Target, a DUF4388 domain-containing protein from the Patescibacteria group: MRNFNEKKLVSKLDKILKKEFGTNLAFHEFSAGYGIADLVFASNFSFSKKAVRHTPLTDFSSLNIFLTLEEQKKYNLSEIISIFPHLNETEVRKQIKNLVLHGYLDKISKDEFKKVINTKSLSPIKKIIAIEVKLIDHKGGLMQARRYQYFADESYLAILKEAEKNIDIDEFNRHNIGLILFDNETNTIEIRHPKASNAICDNSVSLFAKEMMMSQYLIS

Starting binder, a 90-residue minibinder: MSEEKEYYEEQLKETKEAKDAHFEFFMGLLDFLDKMKQEIKEQMKKENSKQLLLQSFIVNIAIRELSKVSEFVEKEFEKIEKELEEKIEE

Folding the sequences together gives this model.
Amino acid sequence: MRNFNEKKLVSKLDKILKKEFGTNLAFHEFSAGYGIADLVFASNFSFSKKAVRHTPLTDFSSLNIFLTLEEQKKYNLSEIISIFPHLNETEVRKQIKNLVLHGYLDKISKDEFKKVINTKSLSPIKKIIAIEVKLIDHKGGLMQARRYQYFADESYLAILKEAEKNIDIDEFNRHNIGLILFDNETNTIEIRHPKASNAICDNSVSLFAKEMMMSQYLIS
Amino acid sequence: MSEEKEYYEEQLKETKEAKDAHFEFFMGLLDFLDKMKQEIKEQMKKENSKQLLLQSFIVNIAIRELSKVSEFVEKEFEKIEKELEEKIEE
Repeated sequence: MRNFNEKKLVSKLDKILKKEFGTNLAFHEFSAGYGIADLVFASNFSFSKKAVRHTPLTDFSSLNIFLTLEEQKKYNLSEIISIFPHLNETEVRKQIKNLVLHGYLDKISKDEFKKVINTKSLSPIKKIIAIEVKLIDHKGGLMQARRYQYFADESYLAILKEAEKNIDIDEFNRHNIGLILFDNETNTIEIRHPKASNAICDNSVSLFAKEMMMSQYLIS
Repeated sequence: MSEEKEYYEEQLKETKEAKDAHFEFFMGLLDFLDKMKQEIKEQMKKENSKQLLLQSFIVNIAIRELSKVSEFVEKEFEKIEKELEEKIEE
């Protein structure tokens, strides 16, 4: 057996796919809570670290509370708690403190808050591309790539060319998952793009993933 | 021993079959949740409301937590497969 493994394949694909997707911004072992993607590329990236406008919101509940509140509307604490019956009061208080700390809400009085950051001014990342990497396990790879569709605009399985003979292409098409076949002999790829952007990706999940990426980018 | 290796090979086959069944189950569960998300998304095109955003948030939490469970189960299957493969090769 060769000493070729998934880690080596990920490294080779990182270089190739940066060119293919036209970006230098890639994240390894990325998680937004929808599995751990081997590679995630951020497309249409438009600012430097120096242009950071806000501290990224890396708590899923904090972001979703923020998104639910109307801009420039005043809320008292009991109103906010009543909007989120799945969260207890302690959790809501914690998330509101976090939002105030990072400048997303202004505290007007003891129990009164106002949303002060425009939702449209969040994250400069425009498109997320998620890649699962496998040597031969196309079934596991498909399932993992399927989970990434919740946060990513496009999701792919990247796999060795020799696995193609065992792959049901119709299943990939049905789930709108792209396929990247890597030829280890030539270090080249064949790409079958997904038909469209992921229909199940939504703004709140996509924004959370972008906030997680921005947090990792600012630390690096 | 031939009988010992044959036992581990049968256990590996059963493990792979259980892992495939797990993938099929979770693919179906995610398909159901996708239908719910798609309905919410279509309603949001007609009326963008706080209630629809909250519904989307709740479904997203459910999908997130189910994805974590699926990932944990998958890693446990991979551990078992690796252990069995090592015993077969001994």

The binder's first helix lies along a target helix bearing Met143, Arg146, Arg147 and Tyr150. Its second reaches from the target's Ala32–Ile36 loop to His86. All structures and binding outcomes here are predicted rather than measured.

Each step modifies the parent sequence, the best design so far. Substituted residues are always the binder's, and their contact partners the target's.

## Step 1: position 53

Arginine goes in place of Leu53, which grazes Thr68. Interaction with the target is predicted to be disfavoured, so the parent stays. Arg53 only brushes Ile83, and the binder's Asp34 loses its salt bridge to Arg146. A long, charged side chain may fit poorly here.

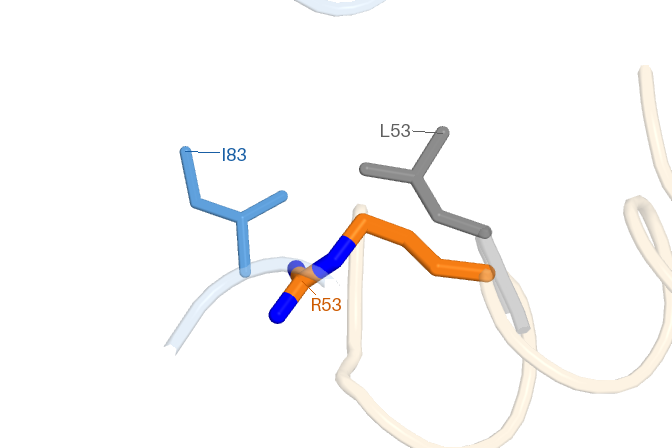
Arginine in place of Leu53 near target Ile83, with the old binder overlaid on the new pose (old side chain gray, new orange, target residues blue). Only one of the repeated predictions is pictured each time, with dashes for its possible hydrogen bonds; the description keeps to bonds found in a majority of the models.

## Step 2: position 74

Aspartate goes in place of Glu74, which hydrogen-bonds to Gln144 and pairs with Arg147. The binder is predicted to bind more strongly and becomes the parent. Asp74 keeps the hydrogen bond, while the binder's Glu71 takes over the salt bridge. The shorter acid may let Arg147 settle more comfortably.

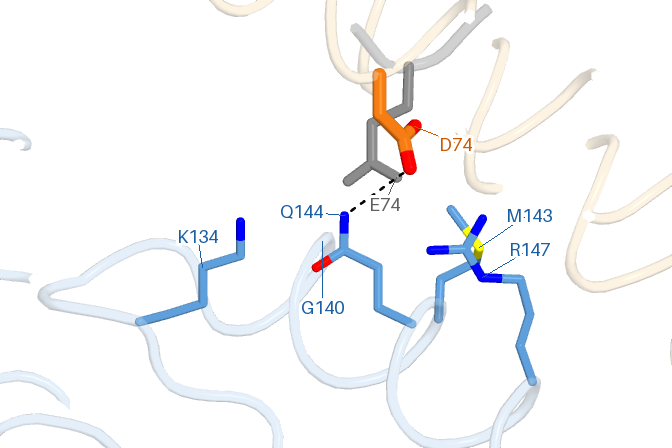
Aspartate in place of Glu74, with target Gln144 and Arg147.

## Step 3: positions 26 and 71

Tyrosine replaces Phe26, which packs against Met143 and Arg147, and valine replaces Glu71, Arg147's salt-bridge partner. The pair appears to impair modelled binding and is dropped. Both newcomers make only glancing contacts, and the binder shifts. Lost packing or lost charge pairing could be responsible.

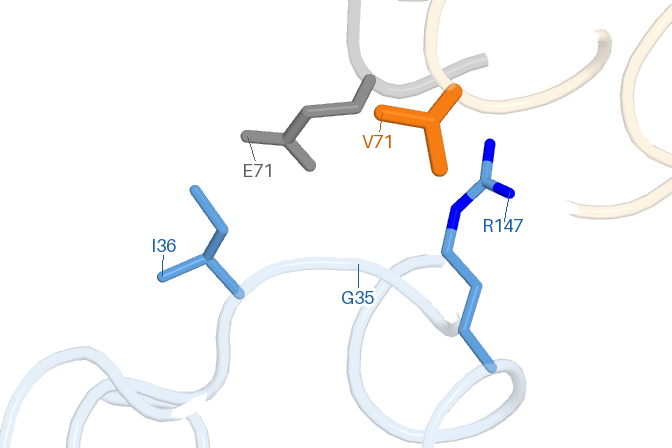
Valine in place of Glu71, with target Gly35, Ile36 and Arg147.

## Step 4: position 58

Lysine goes in place of Ile58, which has no steady partner. The variant is expected to associate less readily and is set aside. Lys58 skims His86, while the binder's Phe26 loses its packing, suggesting an indirect effect on how the helices sit.

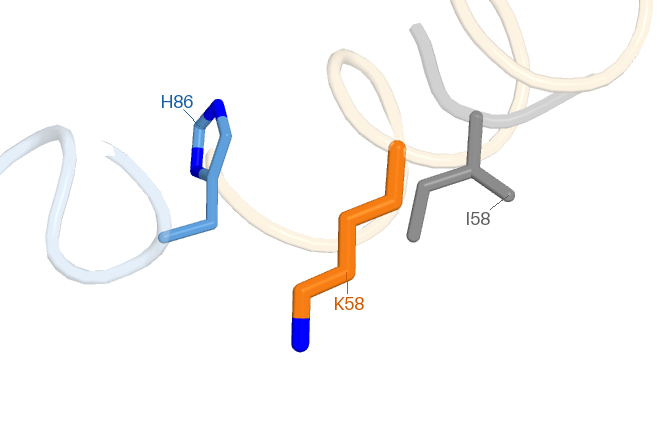
Lysine in place of Ile58, near target His86.

## Step 5: positions 53 and 64

Alanine replaces Leu53, beside Thr68, and tyrosine replaces Arg64, which hydrogen-bonds to the Ala32 backbone and packs against Gly33, Tyr34 and Phe60. Interaction is predicted to suffer, and neither is kept. Ala53 makes little contact, Tyr64 rests on Phe60 and Phe208, and the binder moves. Losing arginine's hold on the loop is a plausible, though untested, cause.

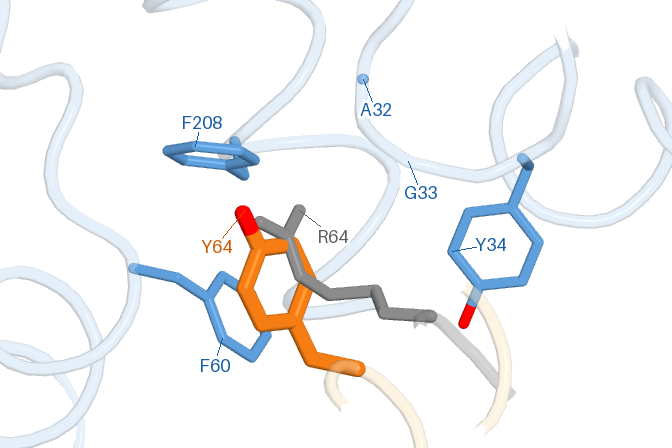
Tyrosine in place of Arg64, with target Ala32, Tyr34, Phe60 and Phe208.

## Step 6: positions 63 and 70

Glutamate replaces Ile63, which lies against Tyr34 and Tyr150, and glutamine replaces Ser70, lightly touching Met143 and Arg147. Predicted binding is about as strong as before, so the parent stands. Both keep the same partners, with glutamate's methylenes perhaps standing in for isoleucine.

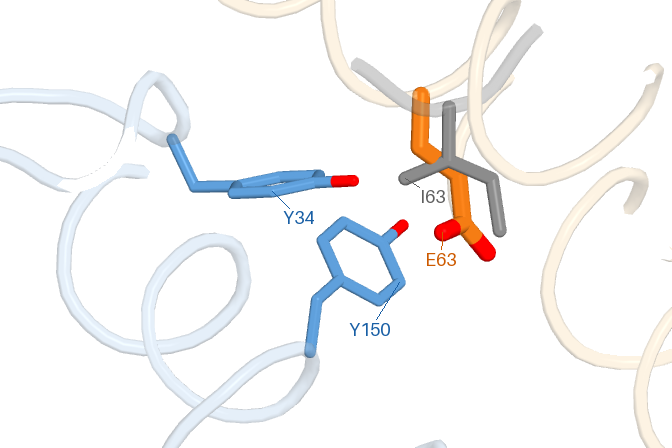
Glutamate in place of Ile63, with target Tyr34 and Tyr150.

## Step 7: positions 30 and 56

Phenylalanine replaces Leu30, which packs against Arg146 and Tyr150, and lysine replaces Ser56, just within reach of Asp202. Together they appear to improve modelled binding, and both are carried forward. Phe30 packs against Arg147 and Tyr150, and the binder's Ser70 now hydrogen-bonds to Arg147. A flat ring suits arginine and tyrosine neighbours, though Lys56, still only grazing Asp202, may also help through its charge.

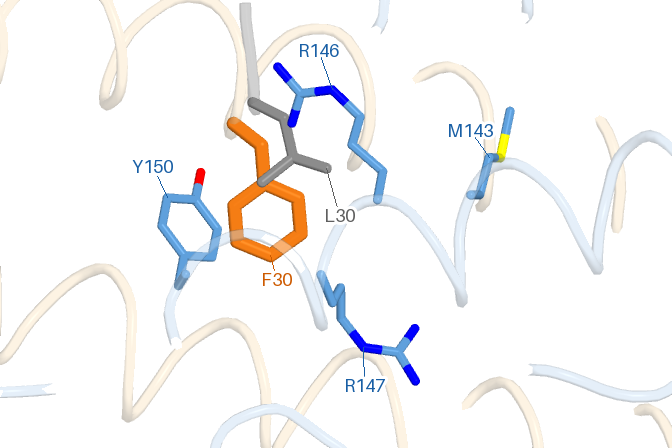
Phenylalanine in place of Leu30, with target Arg146, Arg147 and Tyr150.

## Step 8: positions 37 and 50

Leucine replaces Lys37, which rests on Asp202, and isoleucine replaces Lys50, which grazes Ser82. The variant is expected to associate about as readily as the parent, which is retained. Leu37 finds Tyr150, and Ile50 brushes Thr68 and Ile83, perhaps an even trade of contacts.

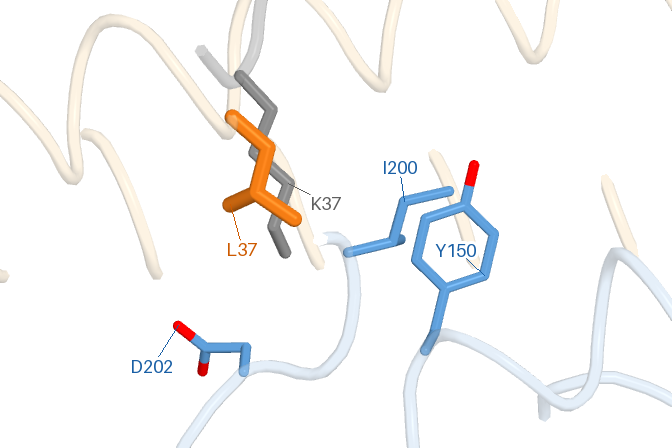
Leucine in place of Lys37, with target Tyr150 and Asp202.

## Step 9: positions 53 and 70

Arginine replaces Leu53, near Thr68 and Ile83, and alanine replaces Ser70, which hydrogen-bonds to Arg147. Interaction is predicted to be strongly disfavoured, and the pair is dropped. No reliable bound arrangement emerges, so new contacts cannot be read. Losing the serine hydroxyl may compound the cost of Arg53 seen earlier.

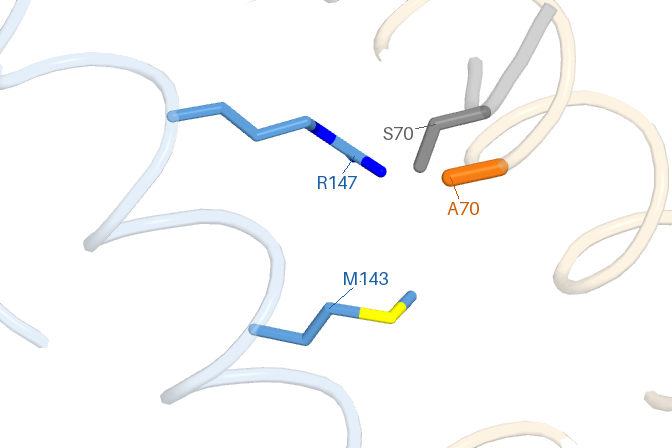
Alanine in place of Ser70, with target Met143 and Arg147.

## Step 10: position 58

Lysine goes in place of Ile58 in the current parent, where isoleucine still lacks a steady partner. Predicted binding is weaker, so isoleucine stays. Lys58 finds no partner either, while the binder's Arg64 and Glu71 lose some loop contacts. Again, the effect seems indirect.

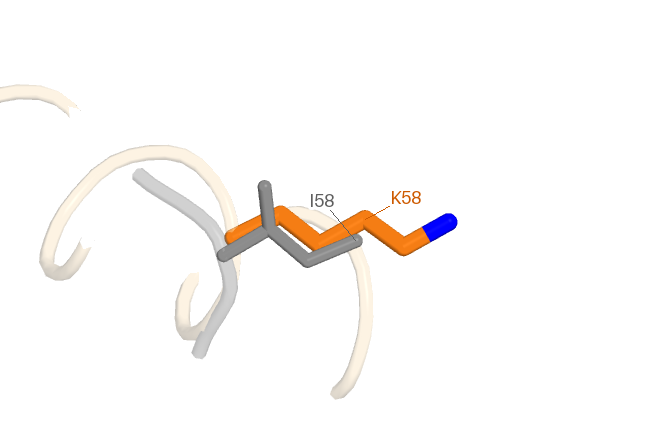
Lysine in place of Ile58, with no target residue close enough to draw.

## Step 11: positions 19 and 27

Arginine replaces Lys19, paired with Asp137, and aspartate replaces Met27, which packs against Met143, Arg146 and His175. The pair appears to have little effect on modelled binding and is not adopted. Arg19 keeps its salt bridge but approaches the like-charged Lys134. Asp27 pairs with Arg146 as the binder's Asp34 lets go, so one bridge may simply replace another.

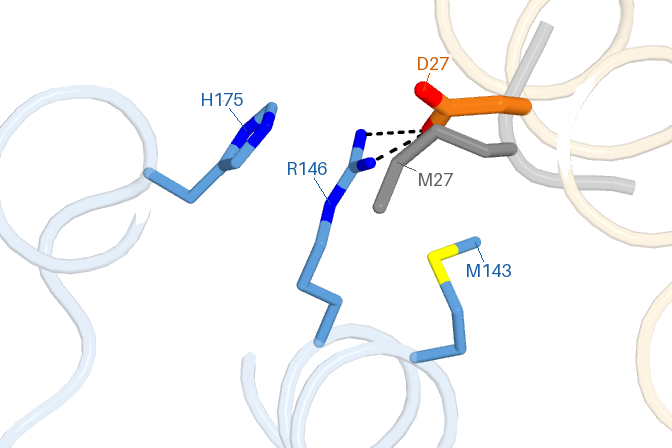
Aspartate in place of Met27, with target Met143, Arg146 and His175.

## Step 12: position 54

Isoleucine goes in place of Leu54, which packs against Pro85. The variant is expected to associate less readily and is discarded. Ile54 touches the same proline, so the contacts leave this result unexplained.

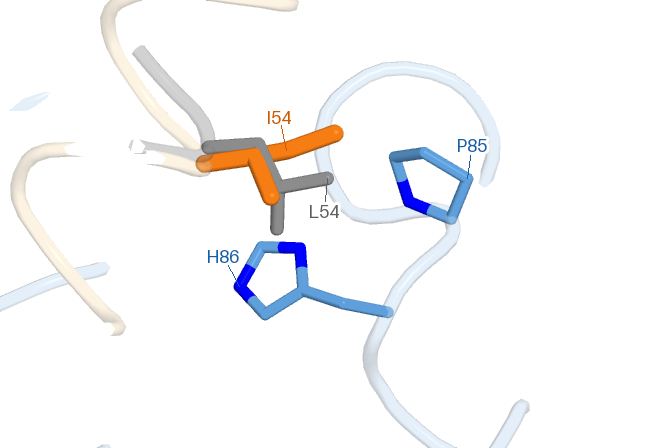
Isoleucine in place of Leu54, with target Pro85 and His86.

## Step 13: positions 31 and 63

Asparagine replaces Asp31, salt-bridged to Arg146, and leucine replaces Ile63, against Tyr34 and Tyr150. Interaction is predicted to be disfavoured, leaving the parent unchanged. Asn31 offers only a neutral hydrogen bond, and Leu63 packs against Tyr150 alone. Either loss could account for the decline.

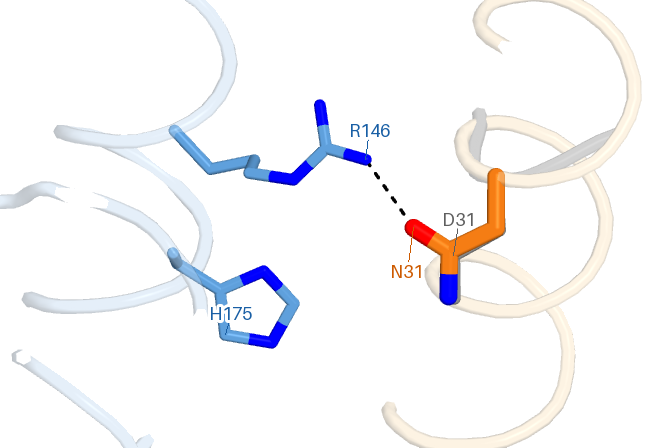
Asparagine in place of Asp31, with target Arg146 and His175.

## Step 14: positions 16 and 27

Asparagine replaces Lys16, which has no steady partner, and aspartate replaces Met27, against Met143, Arg146 and His175. The binder is predicted to bind more weakly, and neither is kept. Asp27 pairs with Arg146 but, unlike in step 11, misses Met143. That lost packing may matter, as may Asn16, although it makes no lasting contact.

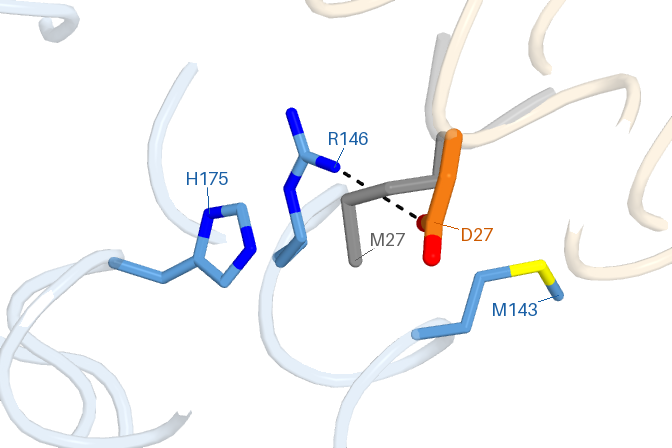
Aspartate in place of Met27, with target Met143, Arg146 and His175.

## Step 15: position 30

Valine goes in place of Phe30, which packs against Arg147 and Tyr150. This appears to impair modelled binding severely, so phenylalanine stays. Val30 reaches only Tyr150, and the binder's Met27 and Lys19 lose contacts. Valine is probably too small here, and it also favours helices less.

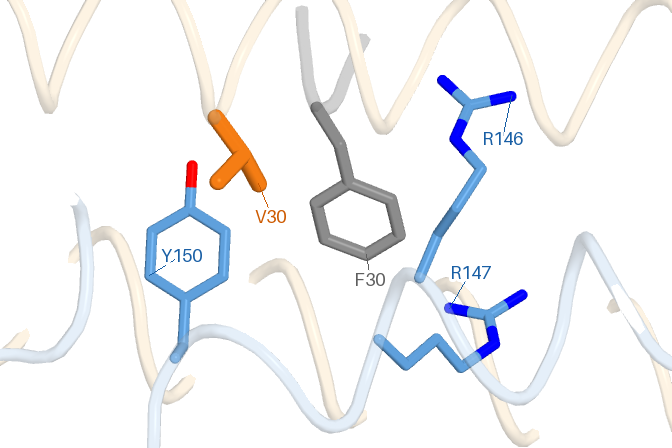
Valine in place of Phe30, with target Arg146, Arg147 and Tyr150.

## Step 16: positions 54 and 71

Valine replaces Leu54, on Pro85, and histidine replaces Glu71, which packs against Gly35 and Ile36 and hydrogen-bonds to the latter's backbone. The variant is expected to associate more readily and becomes the parent. Val54 packs against Ile83 and Phe84, His71 keeps the loop packing, and the binder's Lys50 gains a salt bridge to Glu70. Smaller valine may let this end sit closer, but the two contributions cannot be separated.

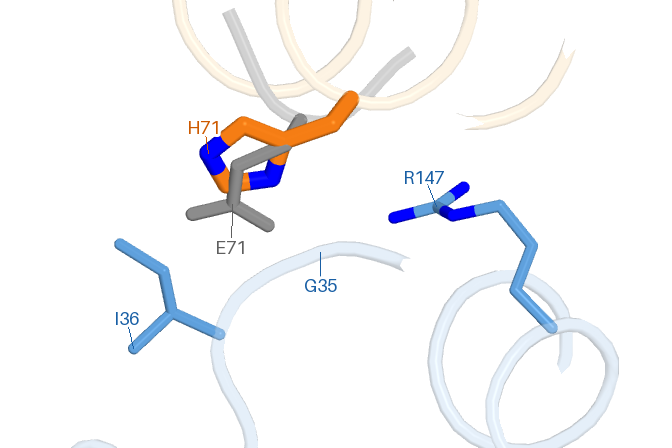
Histidine in place of Glu71, with target Gly35, Ile36 and Arg147.

## The resulting design

The best design carries Phe30, Val54, Lys56, His71 and Asp74. Its predicted binding is far better than the starting binder's, and its interface is modelled with confidence.

Final sequence: MSEEKEYYEEQLKETKEAKDAHFEFFMGLFDFLDKMKQEIKEQMKKENSKQLLVQKFIVNIAIRELSKVSHFVDKEFEKIEKELEEKIEE

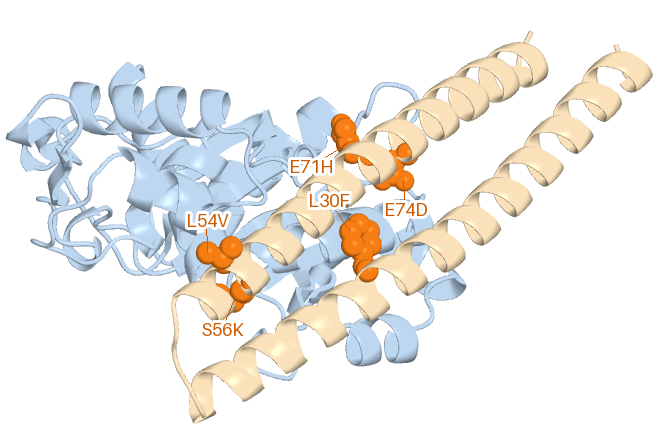
The final complex, target pale blue and binder pale orange, with side chains that differ from the start as orange spheres.

Along the target's Met143–Tyr150 stretch, the predictions favour hydrophobic packing bordered by acids. The clearest need is a large side chain at binder position 30, with phenylalanine against Arg147 and Tyr150, supported by Phe23, Met27 and Ile63. The binder's Asp31 and Asp34 pair with Arg146, while its Asp74 and Ser70 engage Arg147.

At the target's Ala32–Ile36 loop, the favoured design uses Arg64 for a backbone hydrogen bond and His71 for packing. Its Val54 covers the target's Ile83 and Phe84, and its lysines at 19, 37, 50 and 56 meet target acids.

The predictions discourage valine at binder position 30, arginine at 53, isoleucine at 54 and lysine at 58. Removing Arg64, the charge of Asp31 or the hydrogen bonding of Ser70 also looks risky, although each was tried only alongside another substitution.